# Interface mutations in a minibinder against Parasutterella uracil-DNA glycosylase

The target was uracil-DNA glycosylase from Parasutterella.

Target sequence: MLESSIKEDWKPVLSDFEHSEAGKKIEQLLAKQKAEGLKIFPPKPYRALELLSAGEVKVVILGQDPYHGFNQANGLAFSVNKDVPPPPSLRNIFKEIKREYPEAEFRTGELEGWAKQGVLLLNTVLTVVEGTANSHSKKGWEELTDEIIAKVASEGRPVVFMLWGKSAQEKKKLIRKFNKDCLILESNHPSPLSAMRGPIPFIGNDHFRKANEWLTQKGISPINWTKHN

Starting binder sequence: MDYSSEETIAAAKRLARAMLEELRRQTGELATLEDVQYALNNGNKEVVALYREFIREHGISEDEIYELKEFLADVVEFVTDELEEEEEQ

Structure prediction before any mutation:
């Protein structure tokens, strides 16, 4: 079941993780917490890898961990289910896109449409306990998601990495280890706490237009950021 | 709620600081986001009262609660960093 849902070129990375100590630790933690009656989100933690193969990635957007509220997280970083109001960080992402593309309209917070166009929406931690942000931080997921980032970087293709905030920007060294020619776009995080603040505010960062300009220069079709679902 | 307004951010920071300081009063140690979330999830009387008063004062509706919780987690983490820096001086 798991293998049939995930795109083929991710499977070696996932298989290695599942047999690793980190993978076994995560599996045991999830089983224990579910047996204790805890709710763990999202229901499909690998959805980003189900929608997009490593060879198809044009843009990587990193998140930290899934939304911890009921019915919010859907397996794609920053994305929420269609009936859920966009959370504040996602509202700022839409605000910046609308500043760059004034005709943009965003009717839902579902970002599956970006994923289908080559945007890897990857949280570095893939699960969370309901009501407790960061509850699965440093429990083993980061070993897997570092290997996913490394695989994308090592493909030798033009890829854009959007690194918003200090936590995401810590991955710059890993990315540059494998690909010195990728485009890295850095700014503060889209959270209301940081989106308007220096040194590089999220609002005004031009990342969505800059990514498309660079992709086009490389002969790669751009992302239609307004076709998000 | 306008999460980008300076007034809203300041009010949320005051709430976060109050919750963190109350937990420090209870335990004797600097509190973290994890401590605040545990307190709210498990009915810590003093912390829940602070949170409920914020909800009441700002007219937060049921359909906005998860958005607020996501925002507040960011705010608590930010204030935790400020408090740690204050202790190092």

All structures and changes in binding were computed, and none was confirmed by measurement.

## Binder helix 4 and the target loops

The first candidate changed binder Glu67 to Arg in helix 4, where the glutamate had rested against target Pro85. For this variant, the predicted binding affinity declined sharply. No reliable bound structure emerged, although repulsion from the nearby target Arg91 was one possible cause.

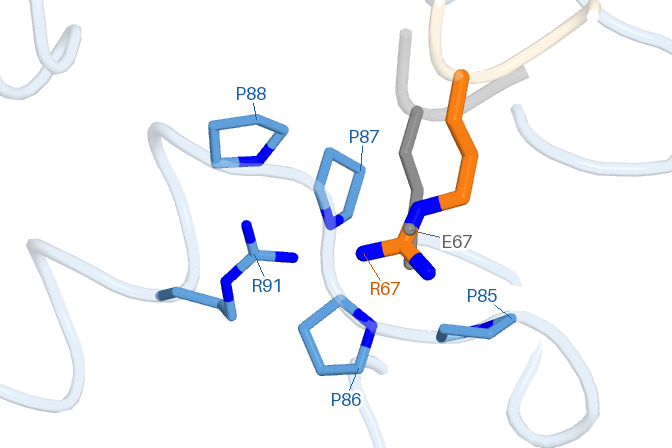
Binder Glu67 to Arg near target Pro85 through Pro88 and Arg91, with the old side chain in gray, the new one in orange and target residues in blue. Throughout, dashed lines are the polar contacts of just the one model drawn; the text follows the consensus of the predictions, so the two can differ.

Binder Tyr66 to Phe removed the hydroxyl from a helix 4 ring that lay against target Gly69, Phe70 and Gln72. The modelled interface after this mutation was less stable than that of the parent sequence. The ring kept its contacts with target Gly69 and Gln72 but lost Phe70, while binder Glu67 lost target Pro85, suggesting looser local packing.

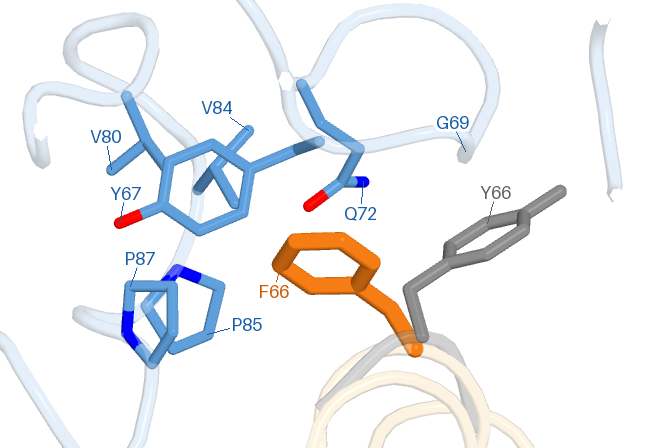
Binder Tyr66 to Phe beside target Tyr67, Gly69, Gln72 and Pro85.

Binder Leu33 to Pro in helix 2 was paired with Val75 to Ile in helix 4. The leucine had grazed target Ala133 and Asn134, and the valine had met target Leu193. This variant was predicted to leave the binder far less able to bind. Its placement was uncertain. Proline may have disrupted the helix, but neither mutation was examined alone.

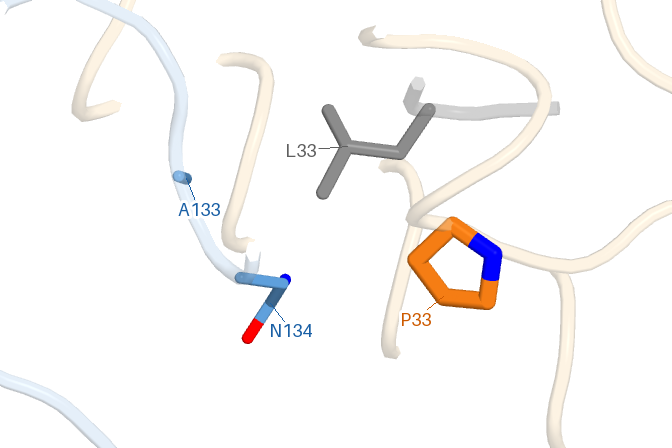
Binder Leu33 to Pro beside target Ala133 and Asn134.

Another candidate combined binder Ile9 to Trp in helix 1 with Glu77 to Asn and Phe78 to Leu in helix 4. The isoleucine had brushed target Pro192 and Leu193, the glutamate had just reached target Asn134, and the phenylalanine had leaned on target Leu193. If tested, this candidate was expected to fall far behind the parent sequence. No dependable complex was obtained to show which mutation was responsible.

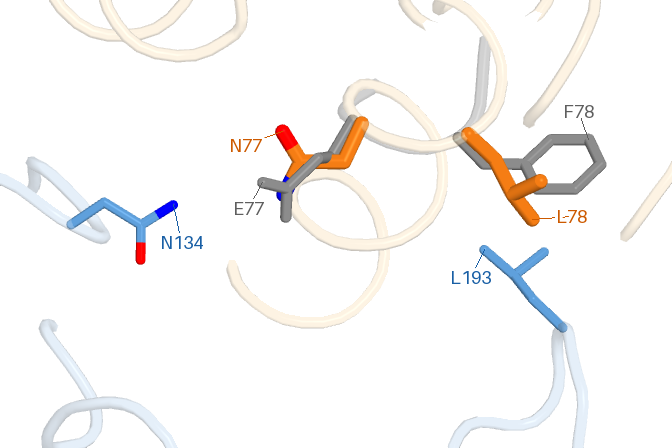
Binder Glu77 to Asn and Phe78 to Leu, overlaid on the parent's pose near target Asn134 and Leu193.

Binder Tyr66 to Leu came with Glu70 to Asp, one helical turn away. The tyrosine had contacted target Gly69, Phe70 and Gln72, and the glutamate had contacted target Tyr67. As a variant of the parent sequence, this was a much weaker predicted binder. Its contacts could not be assigned, so lost reach from shortening both side chains remained a conjecture.

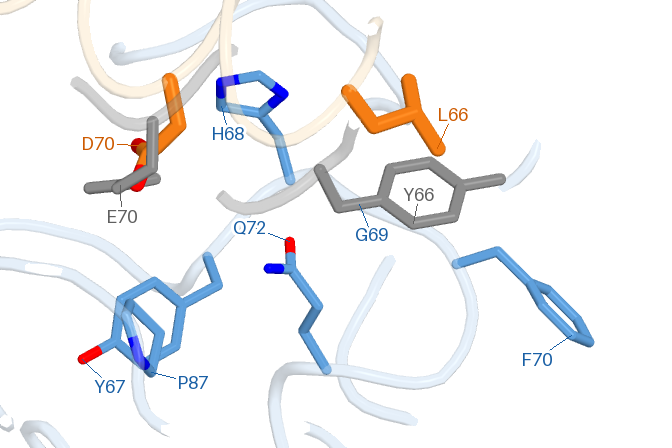
Binder Tyr66 to Leu and Glu70 to Asp near target Tyr67, Gly69, Phe70 and Gln72.

## Contacts across binder helices 1, 2 and 4

Binder Lys13 to Glu in helix 1 accompanied Lys69 to Ala and Phe71 to Trp in helix 4. The original residues had, respectively, sat near the like-charged target Arg197, skimmed target His68 and pressed against target Pro192. For this variant, the computed affinity dropped steeply, with no clear binding geometry. Any relief of charge repulsion may have been outweighed by other effects, such as crowding by the larger tryptophan.

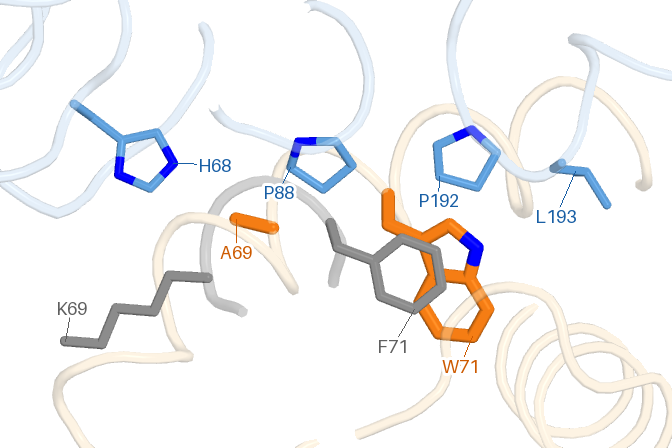
Binder Lys69 to Ala and Phe71 to Trp near target His68, Pro88, Pro192 and Leu193.

Binder Asn41 to Tyr was combined with Glu70 to Gln. From helix 2, the asparagine had hydrogen-bonded to target Thr132 and the backbone of target Gly131, while the glutamate lay against target Tyr67. The resulting interface was predicted to be far less stable. The binder could not be placed reliably, perhaps because a bulky ring could not reproduce the small amide's bonds, though either mutation could have contributed.

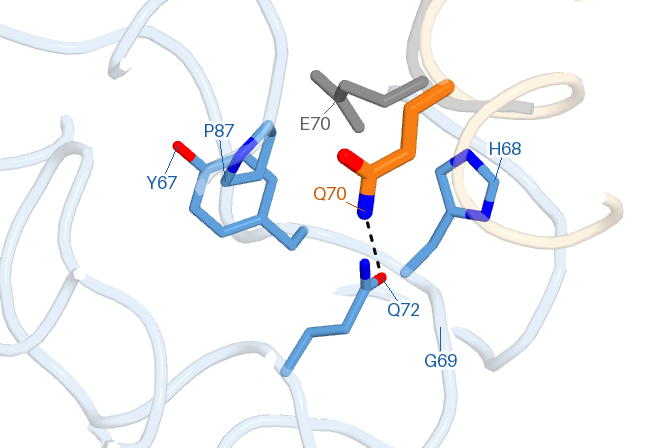
Binder Glu70 to Gln near target Tyr67, His68 and Gln72.

Binder Ile9 to Ala, Glu67 to Gly and Glu77 to Asn shortened three residues together. Binder Glu67 had rested on target Pro85, whereas Ile9 only lightly touched target Pro192 and Leu193, and Glu77 target Asn134. The variant was expected to leave the binder much less able to engage the target. No trustworthy structure resulted, and a helix loosened by glycine was only one possible explanation.

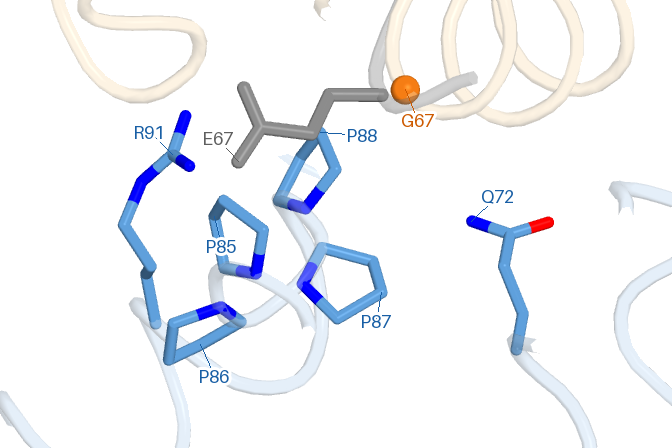
Binder Glu67 to Gly near target Pro85 through Pro88.

Binder Glu29 to Lys, Glu67 to Gln and Glu77 to Gln replaced three acidic residues. The first lay in a loop without lasting target contact, the second met target Pro85, and the third grazed target Asn134. If tested, this candidate was expected to come out ahead, and it replaced the starting design as the parent sequence. Binder Gln67 hydrogen-bonded to the backbone of target Pro85 and fitted against target Pro85, Pro87 and Pro88, while contacts at the other two positions were unchanged. Unlike glutamate, glutamine could donate a hydrogen bond to a backbone carbonyl. That plausibly helped, but could not be separated from the other mutations or the shift in net charge.

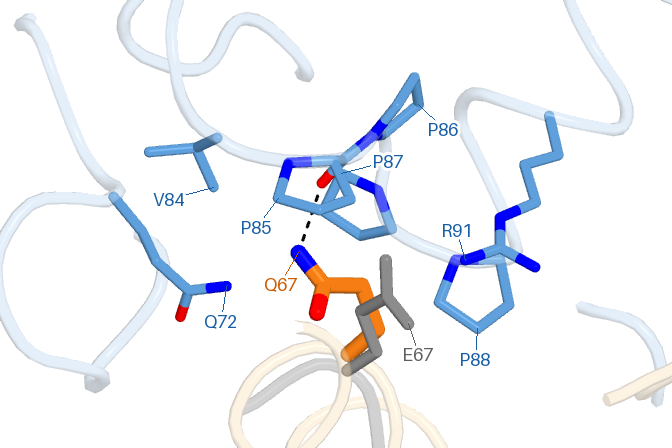
Binder Glu67 to Gln near target Pro85, Pro87, Pro88 and Arg91.

## Around target Arg91 and Tyr67

Binder Tyr3 to Gln was paired with Gln67 to Met. The tyrosine, in the N-terminal loop, had lain against target Pro88, Arg91 and Pro192, and the glutamine had bonded to target Pro85 amid the neighboring prolines. As a variant of the parent sequence, this was computed to be a far weaker binder. Its bound position was unresolved, but losing an aromatic surface and a hydrogen-bond donor could both have been costly.

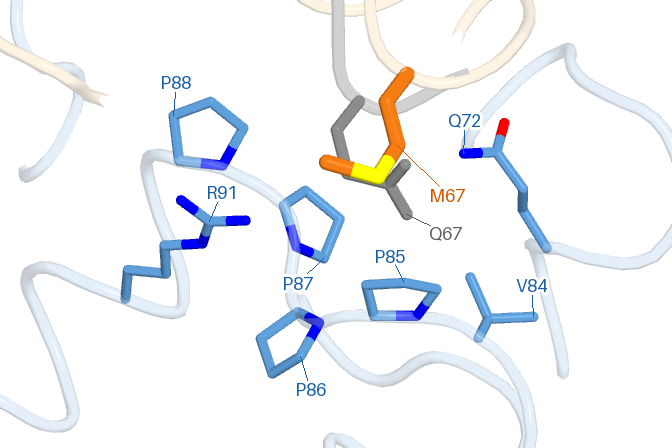
Binder Gln67 to Met near target Pro85, Pro87 and Pro88.

Binder Asn41 to Leu, Glu64 to Asp and Glu70 to Val altered three polar sites. In the parent sequence, Asn41 hydrogen-bonded to target Gly131 and Thr132, Glu64 in helix 4 formed a salt bridge with target Arg91, and Glu70 touched target Tyr67 and hydrogen-bonded to target His68. For this variant, the predicted affinity declined. The leucine and aspartate only brushed their former partners, and the valine kept only target Tyr67. The combined loss of polar interactions probably accounted for the decline.

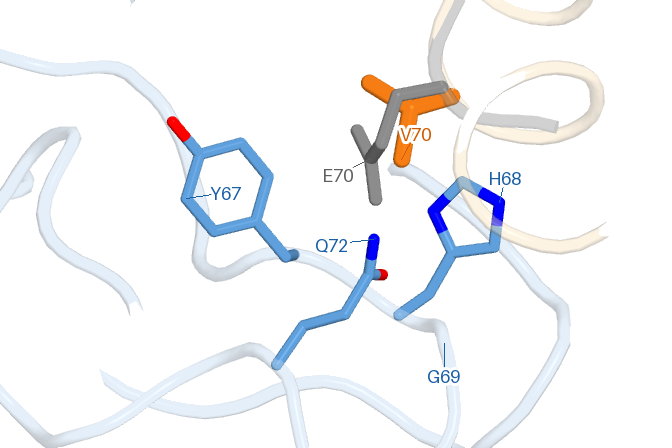
Binder Glu70 to Val beside target Tyr67 and His68.

Binder Tyr66 to Trp and Val75 to Arg enlarged two side chains, the first facing target Gly69, Phe70 and Gln72 and the second target Leu193. The computed interface after these mutations was much less stable. No credible arrangement was found, possibly because of the added bulk or a charge placed against leucine.

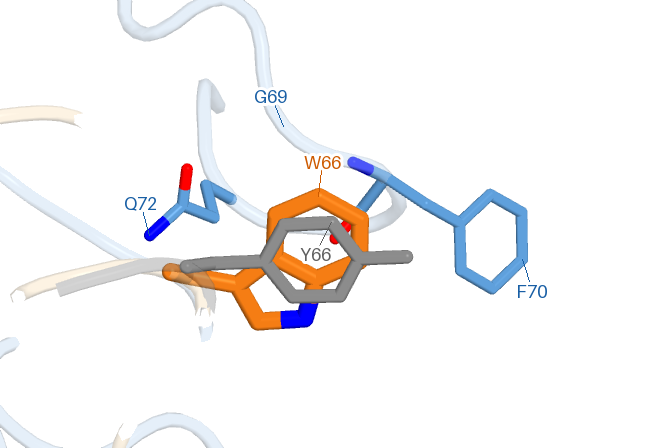
Binder Tyr66 to Trp, overlaid on the parent's pose near target Gly69, Phe70 and Gln72.

Binder Glu64 to His and Glu70 to Phe replaced the partner of target Arg91 and the partner of target Tyr67 and His68, respectively. This variant was predicted to leave the binder far less capable of binding. New contacts could not be established, though neither ring seemed likely to preserve the glutamates' polar interactions.

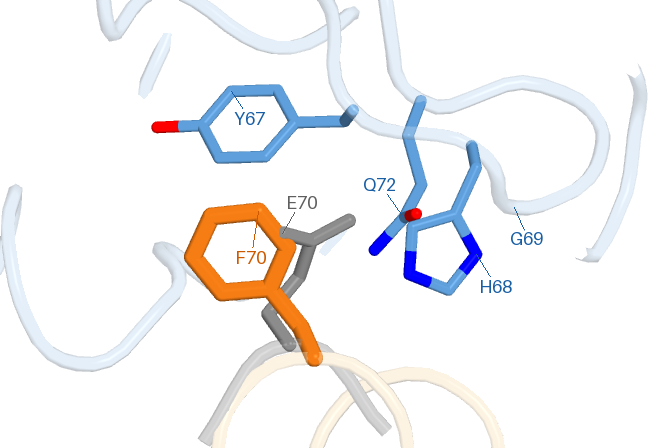
Binder Glu70 to Phe near target Tyr67, His68, Gly69 and Gln72.

## Around target Asn92, Leu193 and Gln72

Binder Ser4 to Tyr enlarged a loop residue that had made glancing contact with target Asn92 and Pro192. If tested, it was expected to finish behind the parent sequence. The tyrosine nevertheless packed against both residues and hydrogen-bonded to target Asn92, so the contacts did not explain the result.

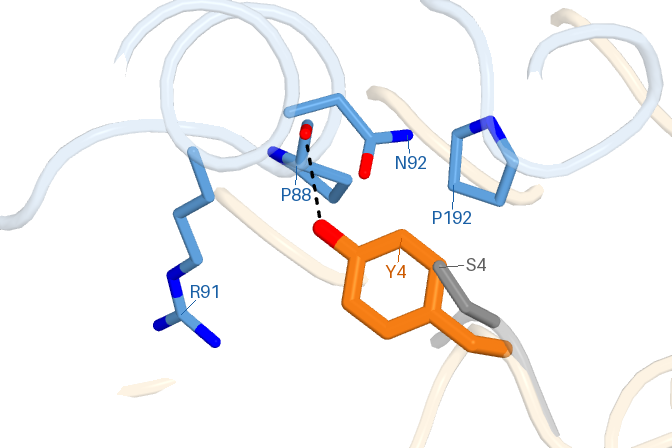
Binder Ser4 to Tyr near target Asn92 and Pro192.

Binder Val75 to Ala trimmed a side chain seated against target Leu193. As a variant of the parent sequence, it was a weaker predicted binder. The alanine scarcely reached that leucine, and although binder Phe71 and Asp74 now met it, binder Gln67 lost target Pro88. Valine's extra methyl groups appeared to supply packing that its neighbors could not fully replace.

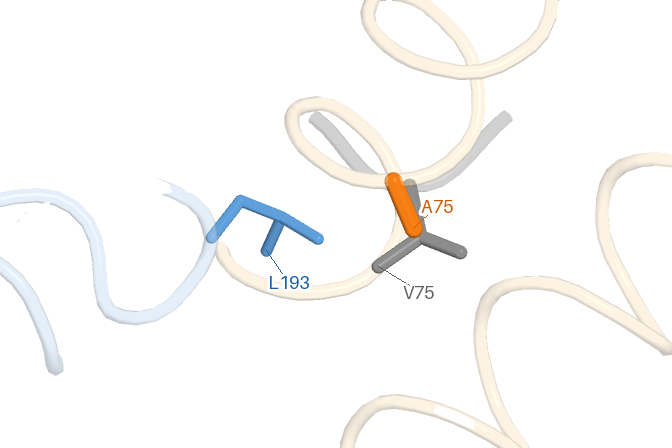
Binder Val75 to Ala beside target Leu193.

Binder Ser4 to Asn was combined with Tyr66 to Leu. The serine had skimmed target Asn92 and Pro192, and the tyrosine had covered target Gly69, Phe70 and Gln72. For this variant, the predicted affinity improved, and both mutations entered the parent sequence. The asparagine hydrogen-bonded to target Asn92, and the leucine retained target Gly69 and Gln72. Elsewhere, binder Gln37 and Gln67 lost packing against target Ala133 and Pro88, respectively, and binder Asn41 lost its bond to target Thr132. A compact amide may have suited target Asn92 better than tyrosine had, but neither mutation was isolated.

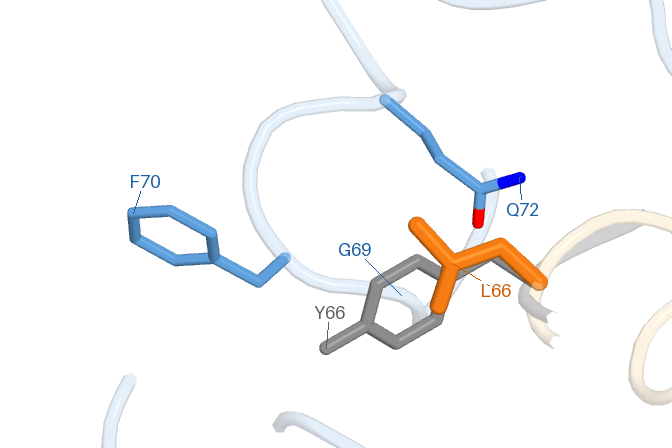
Binder Tyr66 to Leu beside target Gly69, Phe70 and Gln72.

Binder Glu70 to Asn shortened and neutralized the residue that lay on target Tyr67 and hydrogen-bonded to the backbone and side chain of target His68. The modelled interface after this mutation was more stable, and the candidate became the parent sequence. The asparagine instead hydrogen-bonded to target Gln72 and contacted target Pro87. Binder Gln37 regained its packing against target Ala133, while binder Glu6 lost a salt bridge with target Arg197. The short amide seemed to fit well between the two target loops.

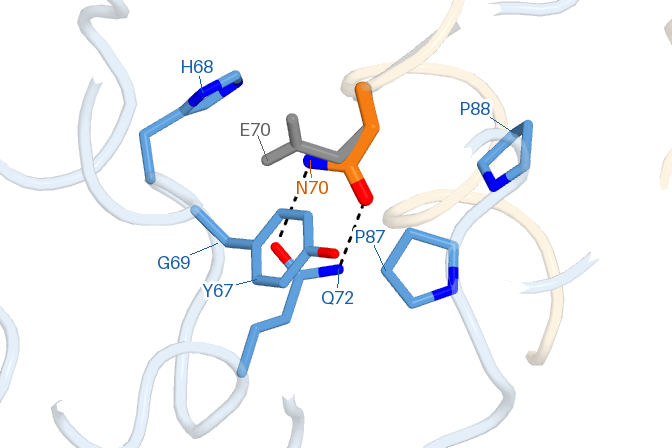
Binder Glu70 to Asn near target Tyr67, His68, Gln72 and Pro87.

Binder Asn70 to Thr and Phe71 to Lys changed adjacent residues, the first engaging target Gln72 and Pro87 and the second target Pro192. This variant was expected to leave the binder much less able to bind. It had no well-defined position on the target, plausibly reflecting loss of the amide, the ring against proline, or both.

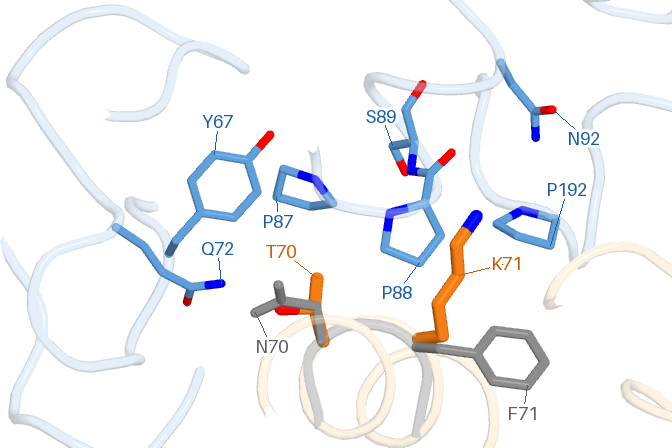
Binder Asn70 to Thr and Phe71 to Lys, overlaid on the parent's pose near target Gln72, Pro87 and Pro192.

## The interface as a whole

The best design carried Ser4 to Asn, Glu29 to Lys, Tyr66 to Leu, Glu67 to Gln, Glu70 to Asn and Glu77 to Gln. It was predicted to bind far better than the starting design, with a confidently modelled interface.

Final binder sequence: MDYNSEETIAAAKRLARAMLEELRRQTGKLATLEDVQYALNNGNKEVVALYREFIREHGISEDEILQLKNFLADVVQFVTDELEEEEEQ

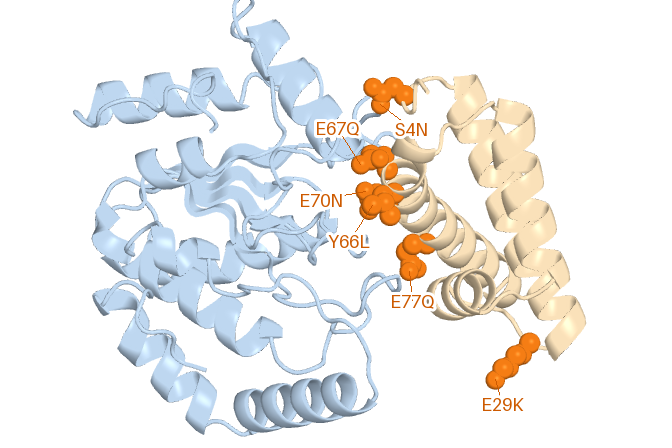
The final complex, with the target in pale blue, the binder in pale orange and side chains that differ from the start as orange spheres.

The predictions favored neutral amides at several of the target's polar sites: binder Gln67 at the target Pro85 backbone, Asn70 at target Gln72, and Asn4 at target Asn92. Of these, only Asn70 was supported by a single mutation. Binder Gln37 and Asn41 bonded to the backbone of target Ala133 and Gly131, respectively. Acidic residues remained where they had partners, binder Glu64 with target Arg91 and binder Asp74 with target Ser191.

The favored packing placed the rings of binder Tyr3 and Phe71 against target Pro192, and the hydrophobic binder Val75 and Phe78 against target Leu193. Leucine was accommodated at binder position 66 in the design carrying Asn4. The predictions disfavored Arg at binder position 67, Phe at 66, Tyr at 4 and Ala at 75 individually. Less directly, because the mutations came in groups, they argued against proline or glycine within the binder's helices and against charged side chains at binder positions 71 and 75.